# Side chains at the interface of a minibinder and a secretory pathway protein

Our target was a type II secretory pathway protein from Aliiglaciecola.

Target sequence: MVKLLSASADSVIHEVYGARALHAAQSSMERNIKEAFPLTQDGSGSCDSLSTFSFASVPGLQNCLSVSSCTLTTGFVDETTQYYHFESTGICTAGKVTASRTVAVDAIVE

Starting minibinder: DETIILNLPDGSSVPIPADGSLPLLIYIDPSEIITRFELIHTKRDKDGNETVKRIIFYYYEKS

Computed backbone of the complex, before any changes:
Amino acid sequence: MVKLLSASADSVIHEVYGARALHAAQSSMERNIKEAFPLTQDGSGSCDSLSTFSFASVPGLQNCLSVSSCTLTTGFVDETTQYYHFESTGICTAGKVTASRTVAVDAIVE
Amino acid sequence: DETIILNLPDGSSVPIPADGSLPLLIYIDPSEIITRFELIHTKRDKDGNETVKRIIFYYYEKS
Repeated sequence: MVKLLSASADSVIHEVYGARALHAAQSSMERNIKEAFPLTQDGSGSCDSLSTFSFASVPGLQNCLSVSSCTLTTGFVDETTQYYHFESTGICTAGKVTASRTVAVDAIVE
Repeated sequence: DETIILNLPDGSSVPIPADGSLPLLIYIDPSEIITRFELIHTKRDKDGNETVKRIIFYYYEKS
């Protein structure tokens, strides 16, 4: 019974930390998209090939971090079309349990 | 005179403040295979000339 109860608790912890890992990944993805596509006309975008962020100061995500990437491709179809590929992985740890989730965005700028 | 519109996959449109305060991904569940949405930035000068910038996004979770 004790082992079964401990396994059930570990499963619940993994589900909670999986949801947090997703939130960490999404938060960093949104930040990366905003940095690449500033909403002002005079902003210049950035596409960082590797970026990390610690969520230690963010309530609810204290044991989480993210690893993100951006890749820009130009010149295949015409000189004005840009293709961005973003990936963001959220990683959260609770004792012996580690949860990670990865989201991706492909963006086409016409 | 600027407008920014987020076109969601269900066909709805959400206006976005130009200051960038609205989180884009809160409207999109990444558990679908691939979700397509657009951001349309329209700028009009005082002479009625219109400039439109369009960004098409494909959003998904990797397994």

Every structure and every effect on binding here was computed by a prediction model, and none was measured.

## The binder's fourth strand and nearby loops

We began with I28K/F57V, and contact with the target was predicted to weaken, so the starting design remained the reference. On the binder's fourth strand, F57 had nestled against the target's I33, F37, V105 and A107, whereas valine only grazed V105, D106 and A107. Loop position 28 had no steady contact either way. An underfilled hydrophobic patch was the likely cause, though the replacements were not separated.

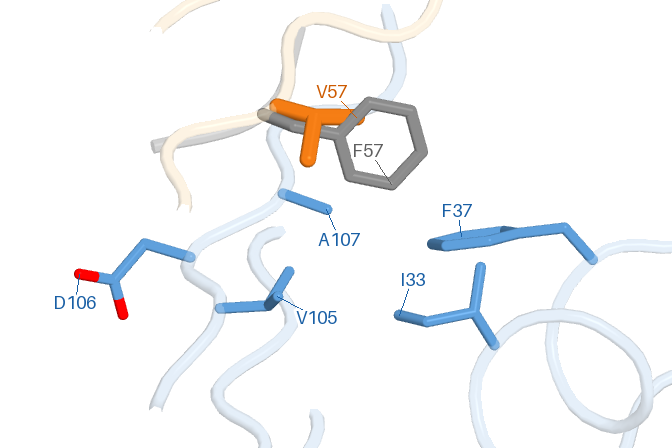
F57V beside target I33, F37, V105, D106 and A107, with the old side chain gray, the new one orange and target residues blue. In every panel, a dashed line is a polar contact in that particular model; the text counts only contacts that most of the models share.

The next candidate, S21T, was modelled as about as good a binder as the reference, which stayed. The loop serine had no lasting contact, and threonine merely brushed the target's K34 and L39.

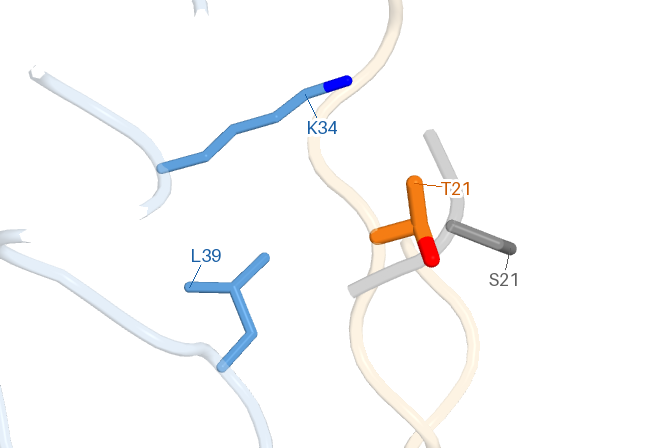
S21T near target K34 and L39, with the old binder laid onto the new pose.

For L22F/L24F, in the same loop, the forecast was no real effect, and neither was kept. Position 22 gained a backbone hydrogen bond to target K34. Position 24 kept its backbone bond to target E30 and now also leaned against that residue. Extra contacts, then, did not guarantee a gain.

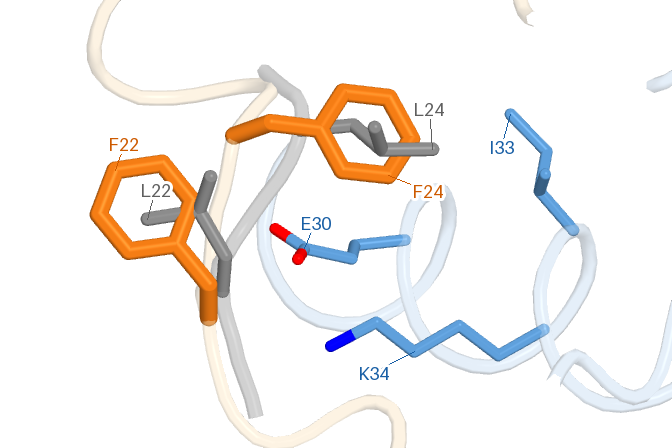
L22F and L24F near target E30, I33 and K34.

## Along the paired strands

Against the reference, L39I/Y60K lost heavily on predicted affinity and was dropped. Binder Y60, on the fourth strand, had lain against target A104 and D106 and hydrogen-bonded to D106. Lysine kept only the backbone bond to A104, so an opposite charge did not stand in for the ring. On the third strand, binder position 39 also lost its faint touch on the target's own L39, and either replacement could have contributed.

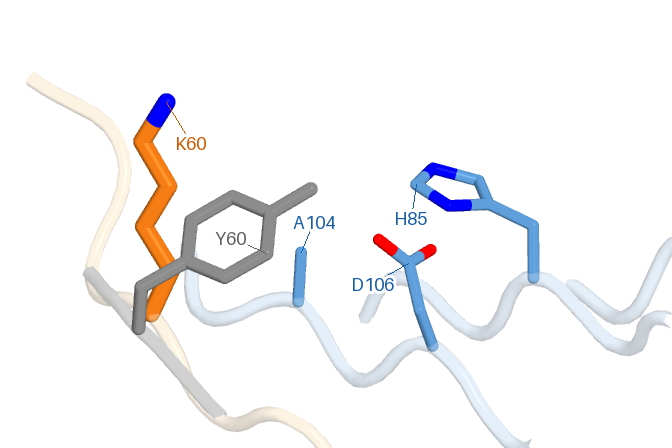
Y60K near target H85, A104 and D106.

The A18V/Y58G candidate was computed to bind much like the reference and was not adopted. Binder loop position 18 still just reached target L39, and glycine at 58 preserved the backbone hydrogen bond to target D106. Strand pairing at 58 apparently needed no side chain.

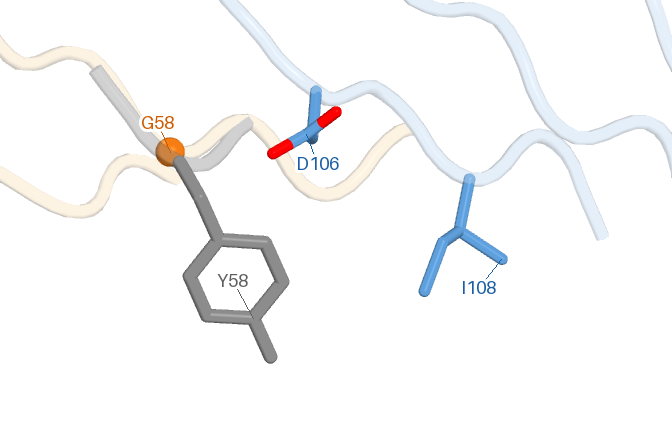
Y58G near target D106 and I108.

## Loops facing the target's helix

Bearing P23G/T35N, the binder was predicted to bind more strongly, and this became the reference. Loop residue P23 had skimmed target E30 and K34, while glycine skimmed only E30. Position 35, on the third strand, had no steady contact before or after. Nearby, binder L25 gained a backbone hydrogen bond to target Q26, and binder I26 settled against it too. Glycine may have let the loop relax, but neither replacement was tested alone.

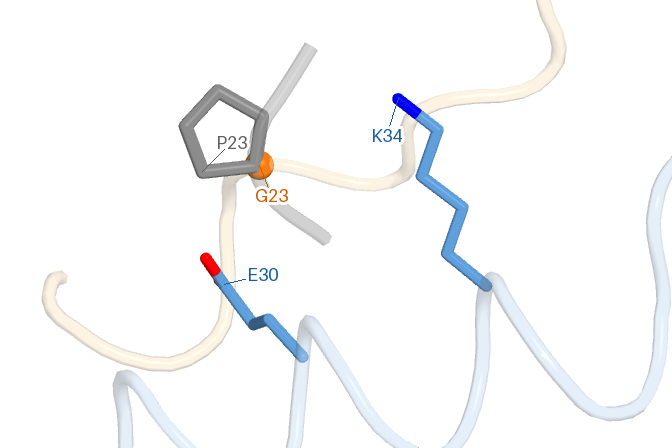
P23G near target E30 and K34.

With I28M/I56W applied, contact was expected to weaken, and the reference stood. In the reference, the backbone of binder I28 bonded to target Q26. Methionine lost that bond, and binder L25 and I26 lost their new links to Q26. Tryptophan at 56 kept the fourth strand's backbone bond to target I108. These contacts did not establish which replacement was costly.

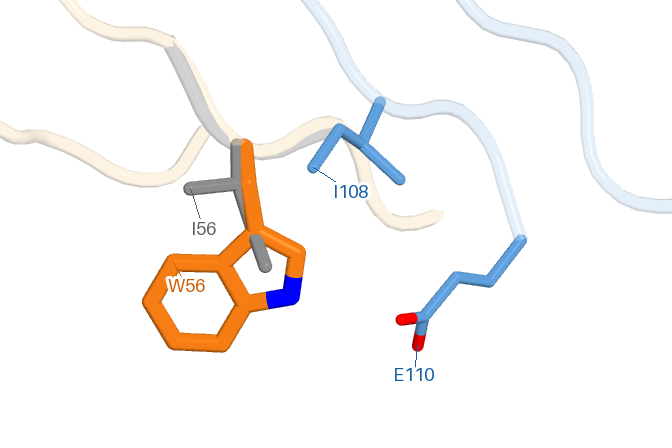
I56W near target I108 and E110.

I28A alone was modelled as a better binder and was carried forward as the reference. Alanine had no steady target contact, and the same links to Q26 disappeared, so their loss was a poor explanation for the previous result. Binder L25 now rested against target Q26, and binder E61 against target V103. The benefit was presumably indirect, perhaps from a smaller side chain letting the loop reseat.

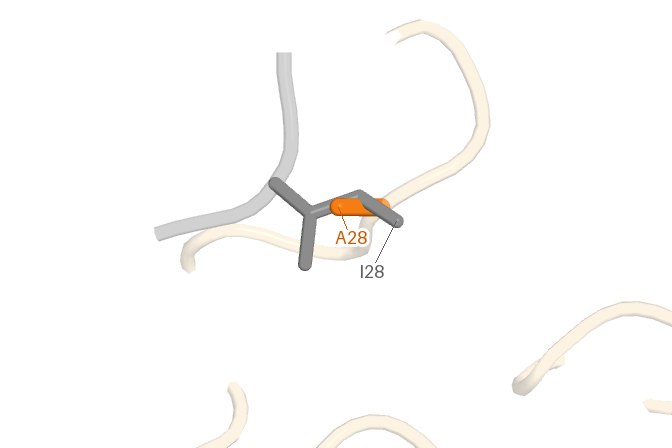
I28A, with no target residue close enough to be drawn.

## The fourth strand and the binder's tail

For Y58W, the prediction was essentially no effect, and tyrosine stayed. By now binder Y58 lay against target I108. Tryptophan kept that contact and the backbone bond to target D106, and spread onto D106 as well. Taken with the glycine candidate, this suggested that side-chain size mattered little here.

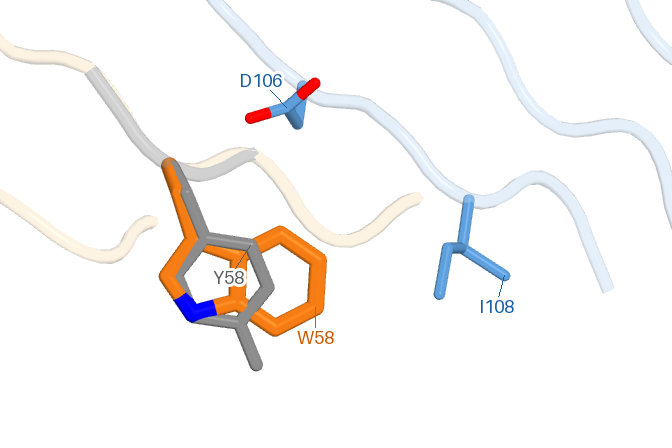
Y58W near target D106 and I108.

K62F lost to the reference by a wide margin in predicted affinity and was discarded. Just beyond the fourth strand, phenylalanine retained the lysine's contacts with target E87, T102 and A104, including the backbone bond to T102. It could not form the salt bridge to E87, however, and the neighboring bridge from binder E61 to target R101 also vanished. This end of the interface seemed to depend on paired charges.

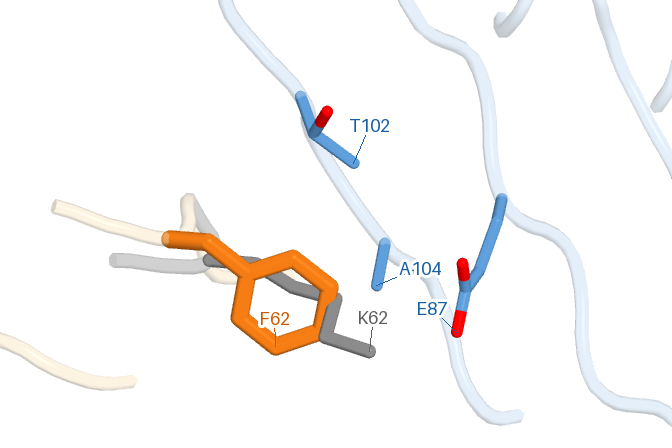
K62F near target E87, T102 and A104.

## Around the rim of the interface

The L25N candidate was computed to be about level with the reference, which was retained. This loop leucine had touched target Q26 and E30, with a backbone bond to E30. Asparagine touched only Q26, but binder G23 picked up a backbone bond to E30, possibly compensating.

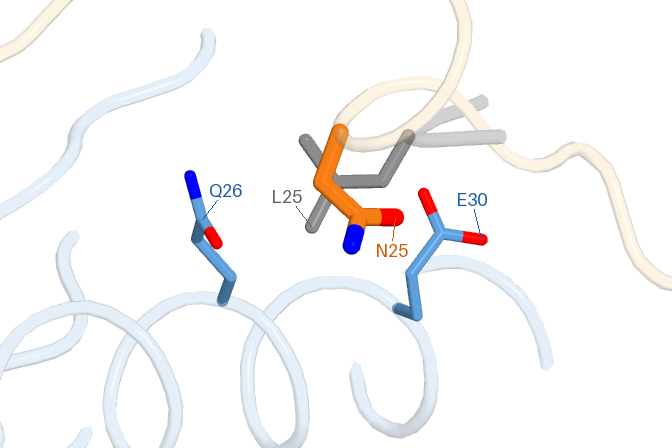
L25N near target Q26 and E30.

Carrying P17V/Y60F, the binder was expected to hold the target less strongly, and both were set aside. Phenylalanine kept the tyrosine's contact and backbone bond with target A104 but lost both its contact and its hydrogen bond with D106. That pointed to a role for the hydroxyl, although binder loop position 17 also lost a slight touch on target L39.

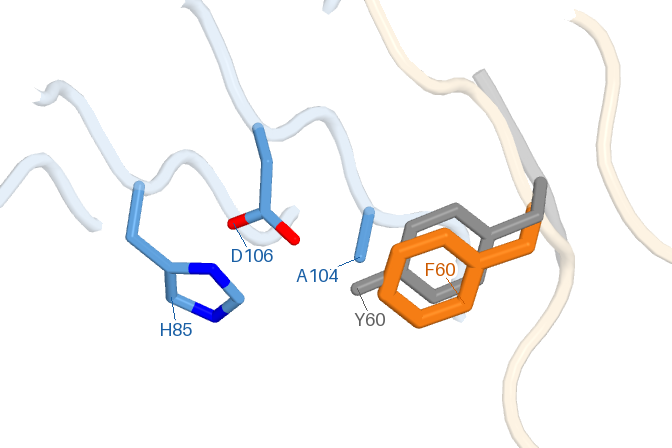
Y60F near target H85, A104 and D106.

When L39A was applied, contact was predicted to weaken, so leucine stayed. This third-strand binder residue had only grazed target L39, and alanine made no steady contact. So small a loss hardly explained the result, and the leucine may instead have supported the binder's own fold.

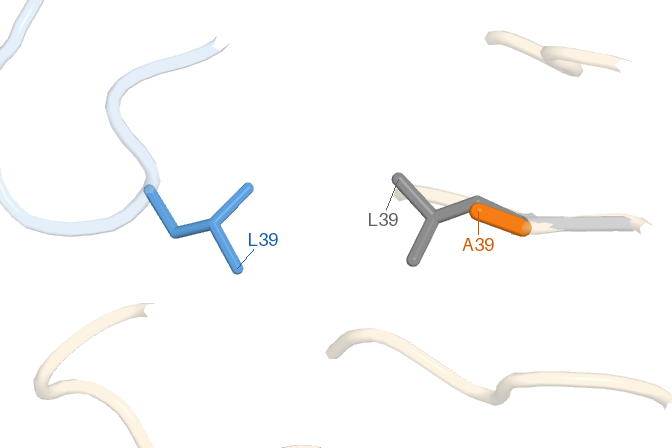
Binder replacement L39A near the target's L39.

L25R was modelled as a worse binder than the reference and was not kept. Arginine preserved the loop's contact with target Q26 and its backbone bond to E30, but no longer lay against E30 and formed no salt bridge with it. Since asparagine had given up that same contact without a penalty, arginine's length or charge was the likelier problem.

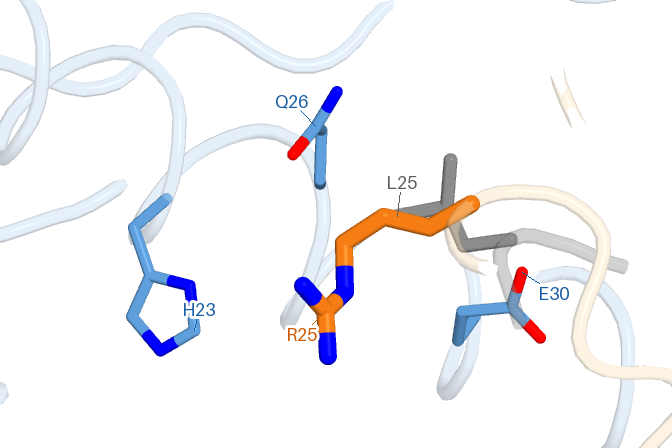
L25R near target H23, Q26 and E30.

The computed verdict on E2D, on the first strand, was no real effect, and the reference stayed. The shorter acid lost a marginal touch on target L39. Elsewhere, binder K43 gained a salt bridge to target D42, with no evident benefit.

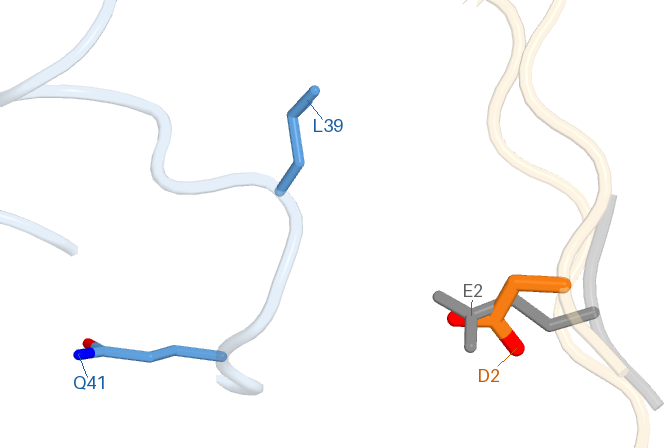
E2D near target L39 and Q41.

## The target's hydrophobic patch

F57E fell far behind the reference in predicted affinity and was rejected. Of the phenylalanine's target partners, I33, F37, V105 and A107, glutamate retained only V105. The binder's loop also lost contacts with target Q26, E30 and K34. A charged group probably suited this nonpolar surface poorly, and this time the replacement stood alone.

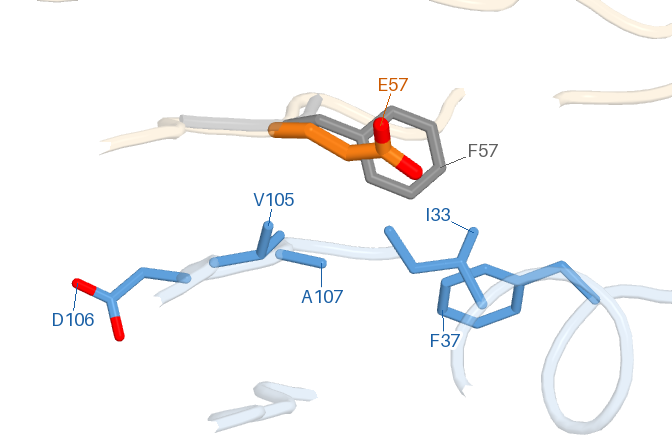
F57E near target I33, F37, V105, D106 and A107.

The I56V/F57M candidate was predicted to be a weaker binder than the reference and was not adopted. Valine kept the backbone bond to target I108. Methionine reached target I33, V105 and A107 but missed F37, and binder L25 lost its hold on target E30. Despite the paired replacement, this fitted the other results at 57, which suggested a preference for a broad aromatic ring.

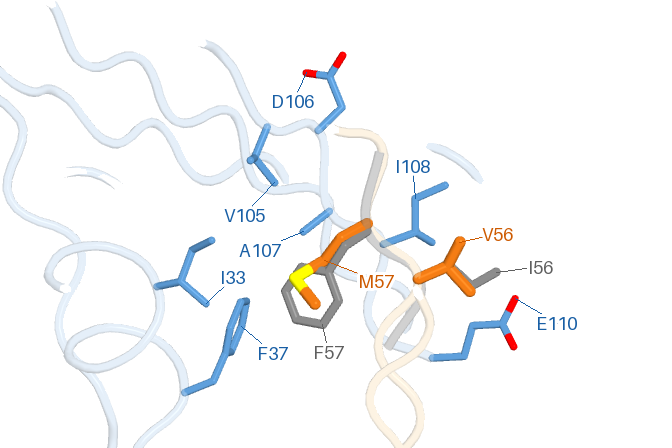
I56V and F57M near target I33, F37, V105, D106, A107, I108 and E110.

## What this target favors

The best design overall carried P23G/I28A/T35N. It was predicted to bind far better than the starting design, with a confidently modelled interface.

Final sequence: DETIILNLPDGSSVPIPADGSLGLLIYADPSEIINRFELIHTKRDKDGNETVKRIIFYYYEKS

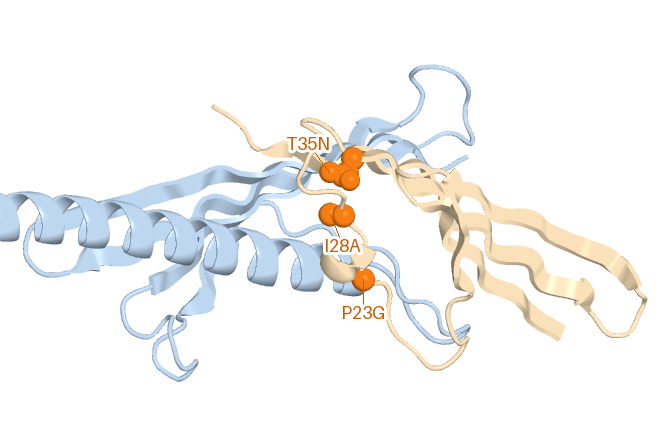
The final complex, with the target pale blue, the binder pale orange and side chains that differ from the start as orange spheres.

The predictions favored a binder whose backbone paired with the target's strand, with binder positions 54, 56, 58, 60 and 62 bonding to target E110, I108, D106, A104 and T102. On that framework they favored phenylalanine at 57, against the patch formed by target I33, F37, V105 and A107, and lysine at 62, opposite target E87. Tyrosine at 60 also appeared useful for reaching target D106, though its replacements never came alone. Hydrophobic binder residues I55 and Y59 and the salt bridges from binder R54 and E61 flanked these positions but were never varied.

In the binder's loop, the predictions favored alanine at 28 and, together with asparagine at 35, glycine at 23. None of these made substantial target contact, so their benefit probably came through shape. Binder positions 2, 21, 22, 24 and 58 tolerated the changes tried. The models argued against a smaller or charged residue at 57, losing the positive charge at 62, arginine at 25, and trimming the binder's L39 to alanine.